A nanobody against a hydrogenase maturation protease

The target is a hydrogenase maturation protease from Nitrososphaerota, possibly a single domain of it: MSWREELEKLLAGIPEGGEIVFIGIGNPLRGDDGIGVWIAERLKSAIRRDDVEVFPIGDRVDLLPRILREREPRLIIFFDAADFGGEAGEVKLMPASEASGKTVSTHDIPIELMLKISGVGAPAYVISVQAASIAFGEKLSQRVLKAGEKILEFLAEKLSADRS

The starting binder is a 121-residue nanobody: QVQLVESGGGLVQAGGSLRLSCAASGFISRKALMHWYRQAPGKEREWVAAILTSDGNTHYADSVKGRFTISRDNAKNTVYLQMNSLKPEDTAVYYCNVLQLNDDDLLDRYWGQGTQVTVSA

Co-folded model of the target and the binder:
Amino acid sequence: MSWREELEKLLAGIPEGGEIVFIGIGNPLRGDDGIGVWIAERLKSAIRRDDVEVFPIGDRVDLLPRILREREPRLIIFFDAADFGGEAGEVKLMPASEASGKTVSTHDIPIELMLKISGVGAPAYVISVQAASIAFGEKLSQRVLKAGEKILEFLAEKLSADRS
Amino acid sequence: QVQLVESGGGLVQAGGSLRLSCAASGFISRKALMHWYRQAPGKEREWVAAILTSDGNTHYADSVKGRFTISRDNAKNTVYLQMNSLKPEDTAVYYCNVLQLNDDDLLDRYWGQGTQVTVSA
């Protein structure tokens, strides 16, 4: 099953009016580790729905409790760079509990634990992009950037009632 | 204010065991994460294990699963790291860390000074 098919199923499972929270994590100064923030920033600009919130938090995972404490999201989706042994730019959608050992981000606490300390019981998933390089000072690699564009285009289309 | 003091480090042969302790003073929230981190020479600090104070659930880095066990004594406000089947690759300074919410819903993070663990071949 493709990541698009899986994501479409998750989005379709949200009750009408249910809130979705998207969170971009990673370090924009470390090559492909910036892809999560890159996607979140652009998605935030593209979406005009009261039931969708997008937070490009970078490496500030300490903000998660504040962001989530007064919300009742029905779904939480993270954007992150990973190393799951794939080709550069390969995209996987996985539960947050399965993603914790594969992130290349320098945040030092598993996303699953941050969610537990925040008191949030909503399902949480990570859209992971296979990184090619995370060297300091590098830009996003071509393959990773293309993957980010595909993710952004898909989500902007699926979450916008009026894409044009 | 939270202060953390680690102890129990030392020199041990490969295959051996050590138990680290971290004594916490000050207020520890019922919704805190108490962690162990380690840093080998020339390497970035890495997360090793965590325990959630609210329910005692434990989490481990893949590199230590099955060999290390984190536990907590609520009465003494002490966190332990039982390290078994030690390898030379486990050689590092081990740090205790507490992460908890303050009254403003910001995360306060507290670090200990660290304890050296050296595993000889």
């Amino acid at each position: 099953m493709s990541w698009r098919e899986e994501l479409e199923k998750l989005l379709a499972g949200i009750p009408e009016g249910g809130e979705i929270v998207f969170i971009g994590i990673g370090n924009p100064l470390r090559g492909d580790d910036g892809i999560g923030v890159w996607i979140a920033e652009r998605l935030k600009s593209a979406i005009r729905r009261d039931d969708v919130e997008v937070f490009p938090i970078g490496d500030r995972v300490d903000l998660l409790p504040r962001i989530l404490r007064e919300r009742e999201p029905r779904l939480i989706i993270f954007f992150d760079a990973a190393d799951f042994g794939g080709e550069a730019g390969e995209v996987k959608l996985m539960p947050a509990s399965e993603a914790s050992g594969k992130t290349v981000s320098t945040h030092d606490i598993p996303i699953e634990l941050m969610l537990k300390i925040s008191g949030v019981g909503a399902p949480a998933y990570v859209i992971s992009v296979q990184a090619a390089s995370i060297a300091f000072g590098e830009k996003l690699s071509q393959r990773v950037l293309k993957a980010g564009e595909k993710i952004l285009e898909f989500l902007a289309e699926k979450l916008s009632a009026d894409r044009s | 204010q939270v202060q953390l003091v680690e102890s129990g480090g030392g020199l041990v042969q490969a295959g051996g065991s050590l138990r680290l302790s971290c004594a916490a003073s000050g207020f520890i929230s019922r919704k805190a994460l108490m962690h162990w981190y380690r840093q080998a020479p020339g390497k970035e600090r890495e997360w090793v294990a965590a325990i959630l104070t609210s329910d005692g659930n434990t989490h481990y880095a893949d590199s230590v699963k099955g060999r290390f066990t984190i536990s907590r004594d609520n009465a003494k406000n002490t966190v332990y790291l039982q390290m078994n089947s030690l390898k030379p690759e486990d050689t590092a300074v081990y740090y205790c860390n507490v992460l908890q919410l303050n009254d403003d819903d910001l995360l306060d993070r507290y670090w200990g000074q660290g304890t050296q663990v050296t595993v000889s071949a």

The site has three parts: a helical stretch carrying Asp62, Pro65, Arg66 and Arg69, a loop running from His107 to Pro110, and a helix bearing Leu113, Met114, Lys116 and Ile117. The nanobody's CDR3 lies against the first, its framework meets the loop, and CDR1 and CDR2 reach the last. Numbering is sequential along each chain and follows no antibody scheme.

All structures and binding effects here are computed rather than measured, and they may be mistaken. Each variant is built on and compared with the baseline, the best design up to that point.

With tyrosine in place of Ala50 in CDR2, predicted affinity trails that of the baseline. The alanine only grazes the target's Leu113, and the variant cannot be placed on the target with confidence. A phenol ring probably needs more room than this spot offers.

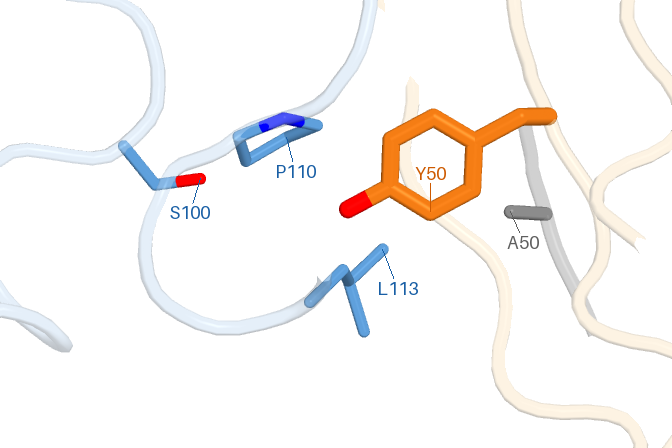
Tyrosine in place of Ala50 near the target's Ser100, Pro110 and Leu113, with the old side chain gray, the new one orange and target residues blue. In every panel, a dashed line is a polar contact in that particular model; the text counts only contacts that most of the models share.

Isoleucine in place of Leu52, also in CDR2, leaves predicted binding about where it was. Both isomers rest against the target's Lys116, so moving the branch seems to matter little. Elsewhere, binder Leu107 picks up target Met114, while binder Tyr37 loses a hydrogen bond to the backbone of target Asp108. Leucine stays.

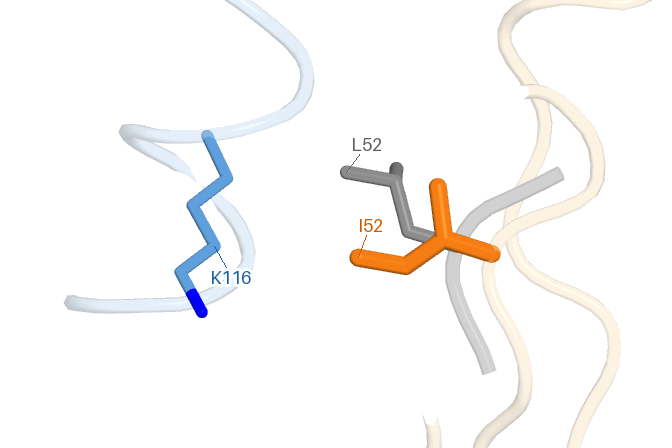
Isoleucine in place of Leu52, beside the target's Lys116.

Once phenylalanine is introduced in place of Leu33 in CDR1, the modelled interaction weakens. The leucine sits against a hydrophobic cluster on the target made of Ile109, Leu113 and Ile117. The variant yields no reliable pose, so I can only infer that a flat, rigid ring fits that cluster poorly.

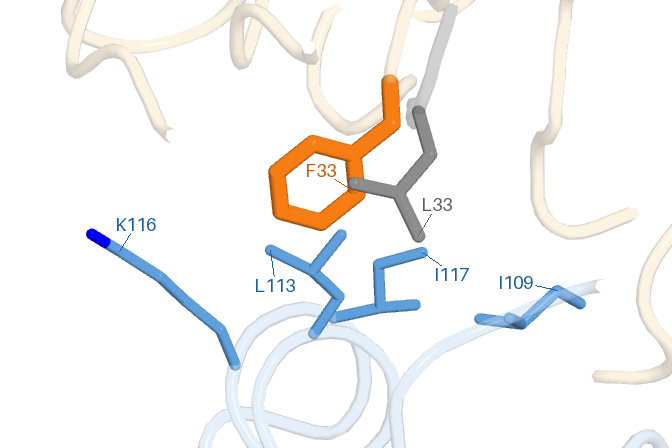
Phenylalanine in place of Leu33, with the target's Ile109, Leu113, Lys116 and Ile117.

With glycine in place of Asp105 in CDR3, the predicted interaction suffers. The aspartate lies against the target's Arg69 and forms a salt bridge with it. Glycine gives up the charge and may also loosen the loop; either could contribute, but the modelled complex is too uncertain to say.

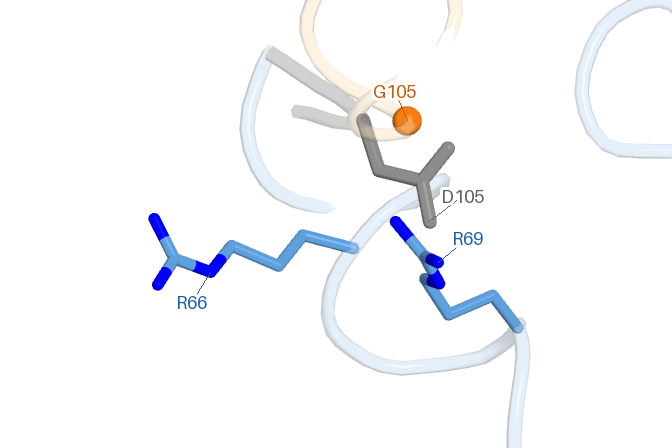
Glycine in place of Asp105, near the target's Arg66 and Arg69.

Tryptophan in place of Leu33 lowers the computed affinity. As with phenylalanine, no dependable pose emerges to replace leucine's fit against the target's Ile109, Leu113 and Ile117. The two results suggest that hydrophobicity alone is not enough here and that shape matters.

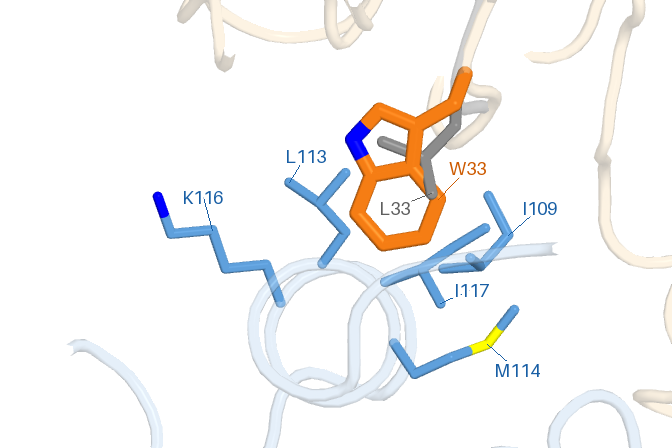
Tryptophan in place of Leu33, among the target's Ile109, Leu113, Met114, Lys116 and Ile117.

In the variant with methionine in place of Leu99 in CDR3, predicted recognition of the target is better. Leucine touches the target's Ile109 and Met114, whereas methionine keeps only Ile109. The gains lie further along CDR3: Asp105 now rests on target Arg66 and makes a backbone-to-backbone hydrogen bond with it, and Leu107 reaches target Ile117. The flexible, unbranched side chain may let the loop settle more closely. This variant becomes the baseline.

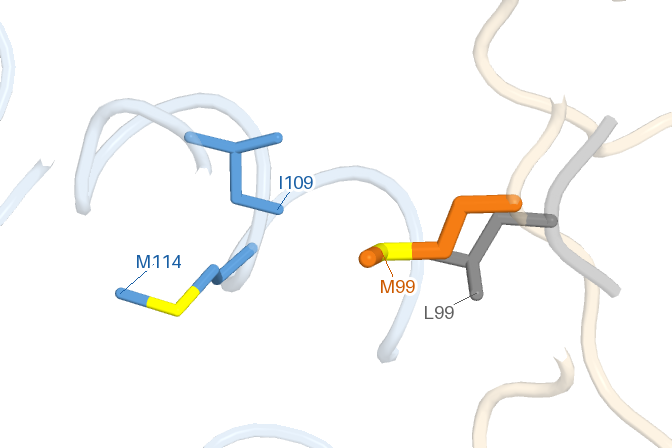
Methionine in place of Leu99, with the target's Ile109 and Met114.

With asparagine in place of Asp104 in CDR3, predicted affinity roughly equals that of the baseline. Either residue hydrogen-bonds to the target's Arg66 through the binder's backbone, which would explain why the side-chain charge seems dispensable. The aspartate is retained.

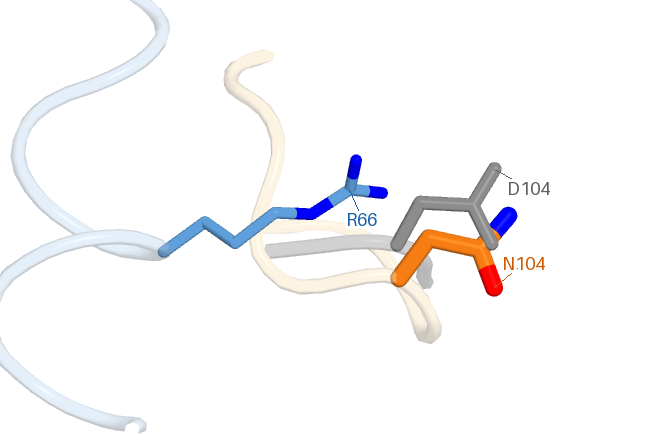
Asparagine in place of Asp104, next to the target's Arg66.

Isoleucine in place of Lys31 in CDR1, together with tyrosine in place of Asp105, impairs predicted binding. Ile31 packs against the target's Ile117, which the lysine hardly reached. Tyr105 still lies on the target's Arg66 and Arg69, but both the salt bridge and the backbone hydrogen bond are gone. Those losses are a plausible cause, consistent with the glycine result, although the two mutations cannot be separated.

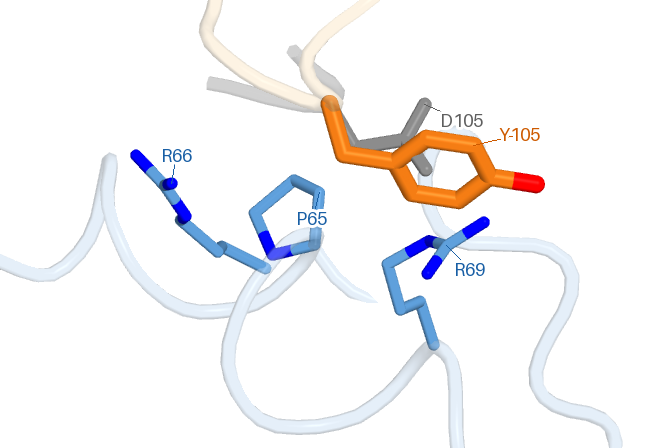
Tyrosine in place of Asp105, with the target's Pro65, Arg66 and Arg69.

Once methionine in place of Leu33 and tyrosine in place of Leu107 are introduced together, the modelled interaction weakens sharply. In the baseline, Leu33 contacts the target's Leu113 and Ile117, while Leu107 in CDR3 nestles among its Asp62, Pro65 and Ile117. The variant has no trustworthy pose. Disturbing two leucines that converge on Ile117 may be too much, but I cannot assign the loss to either one.

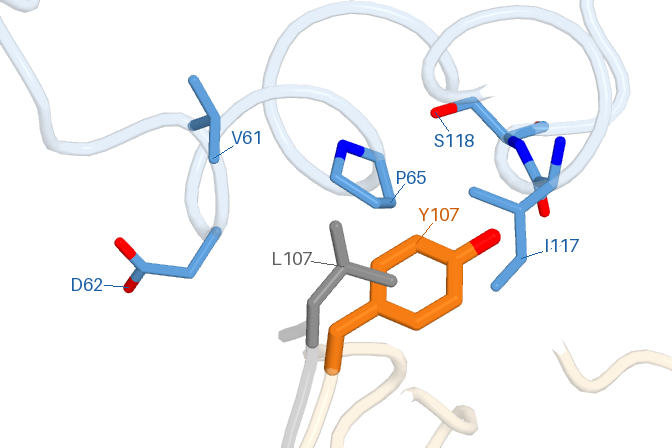
Tyrosine in place of Leu107, laid onto the earlier design's pose, with the target's Val61, Asp62, Pro65, Ile117 and Ser118.

With lysine in place of Leu33, the predicted interaction suffers badly, and the binder's position is again uncertain. Held where the leucine is, lysine would bring a positive charge against the target's Leu113 and Ile117, close to its Lys116. Shedding water from that charge in such surroundings is likely to be costly.

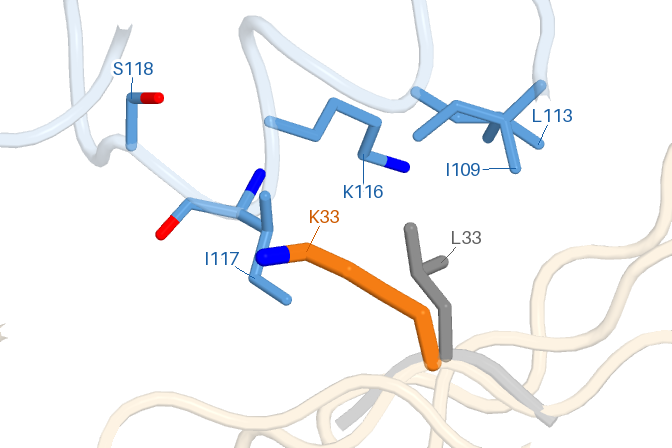
Lysine in place of Leu33, laid onto the earlier design's pose, with the target's Ile109, Leu113, Lys116, Ile117 and Ser118.

Glutamate in place of His59 in CDR2, combined with alanine in place of Leu107, decreases the computed affinity. The histidine rests on the target's Leu113, an unpromising partner for a carboxylate, and alanine is probably too short to cover Asp62, Pro65 and Ile117 as leucine does. With no convincing pose and two mutations at once, either could be responsible.

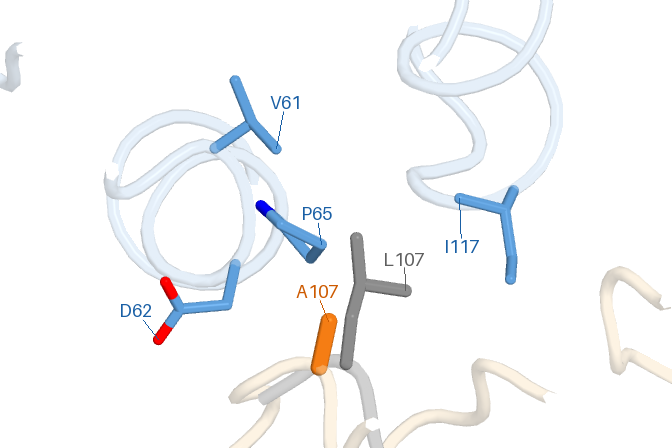
Alanine in place of Leu107, with the target's Val61, Asp62, Pro65 and Ile117.

In the variant with asparagine in place of Lys31 and valine in place of His35, both in CDR1, predicted recognition improves. Where lysine merely brushed the target's Ile117, asparagine hydrogen-bonds to the backbone of Lys116 and Ile117, as a small amide can near the end of a helix. Valine keeps histidine's contact with target Ile109 and offers it a nonpolar partner.

The surroundings shift too. Binder Tyr37 gains a hydrogen bond to target Asp108, Trp47 reaches target Ile109, and Leu101 meets target Arg69, while Asp105 and Leu107 give up some packing. Neither mutation can be credited alone, and both pass into the new baseline.

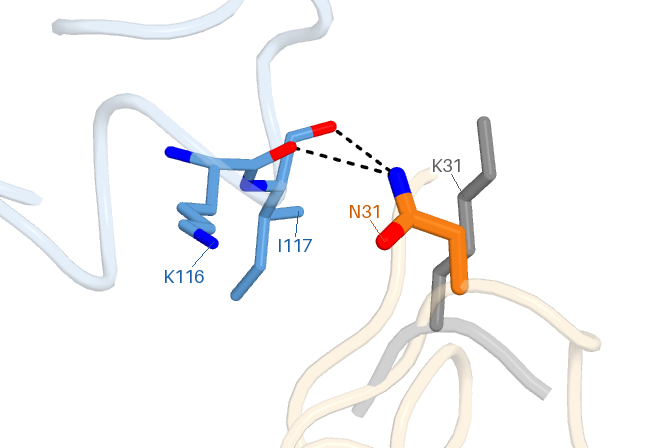
Asparagine in place of Lys31, with the target's Lys116 and Ile117.

With valine in place of Leu101 in CDR3, predicted affinity far exceeds that of the baseline. Valine touches the same target residues, Pro65 and Arg69, so its own contacts do not explain the gain. Further away, framework Glu46 now meets target His107, Trp47 forms a backbone-to-backbone hydrogen bond with that histidine, and Met99 reaches target Ile117, although Asp105 loses its packing on Arg69. Perhaps the shorter side chain lets the whole nanobody seat better. Val101 is carried forward.

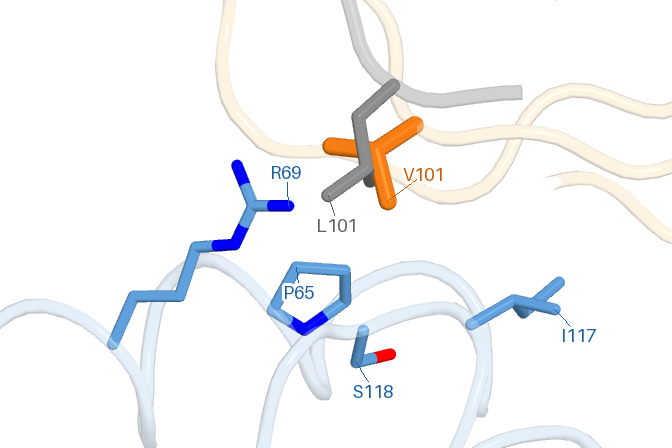
Valine in place of Leu101, with the target's Pro65, Arg69, Ile117 and Ser118.

Isoleucine in place of Leu33 scarcely moves predicted binding. It keeps the target's Leu113 and Ile117 and adds Ile109, while binder Asn31 loses its hydrogen bond and packing with Ile117. A branched aliphatic residue of leucine's size thus appears acceptable where rings and a charge are not. The baseline keeps leucine.

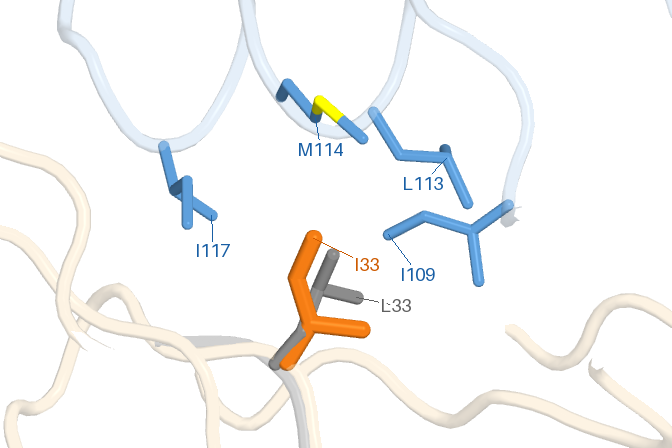
Isoleucine in place of Leu33, with the target's Ile109, Leu113, Met114 and Ile117.

Once glutamine is introduced in place of Leu52, the modelled interaction persists at about the same strength. Leucine's packing on the target's Lys116 gives way to glancing contacts with Leu113 and Lys116, and binder Asp55 loses its salt bridge to that lysine. Taken with the isoleucine result, this suggests a forgiving edge of the interface. The mutation is not adopted.

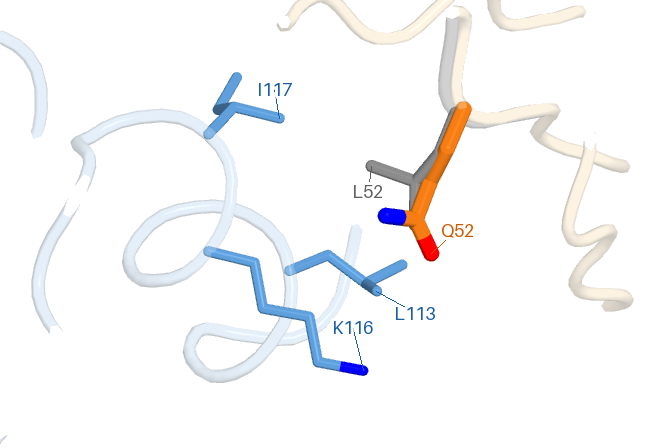
Glutamine in place of Leu52, with the target's Leu113, Lys116 and Ile117.

The best design overall carries Asn31, Val35, Met99 and Val101. It has a confidently modelled interface and is predicted to bind far better than the starting nanobody: QVQLVESGGGLVQAGGSLRLSCAASGFISRNALMVWYRQAPGKEREWVAAILTSDGNTHYADSVKGRFTISRDNAKNTVYLQMNSLKPEDTAVYYCNVMQVNDDDLLDRYWGQGTQVTVSA

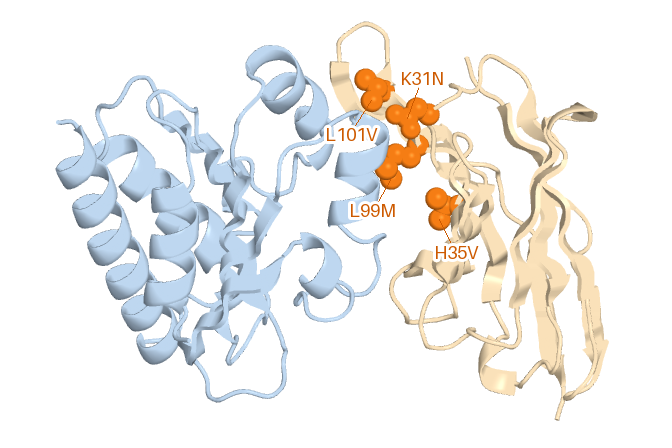
The whole final complex, with the target pale blue, the binder pale orange and the side chains that differ from the start as orange spheres.

For this target, the predictions favor modest aliphatic side chains over the hydrophobic patch of Ile109, Leu113 and Ile117: leucine or isoleucine at binder position 33 and methionine at 99. They also favor valine at 101 against target Pro65 and Arg69, and the pairing of Val35 with Asn31, whose amide reaches the target's backbone. Binder Leu107 seems worth preserving, though it is only ever changed alongside another residue.

Around that core, the favored design keeps Asp105 opposite target Arg69, Arg109 opposite target Asp108, and framework Tyr37 and Trp47 along the target's His107 to Pro110 loop, although of these only Asp105 is tested. Binder positions 52 and 104 tolerate the substitutions tried. The predictions argue against aromatic rings at 33 or 50, lysine at 33, and removing the acid at 105.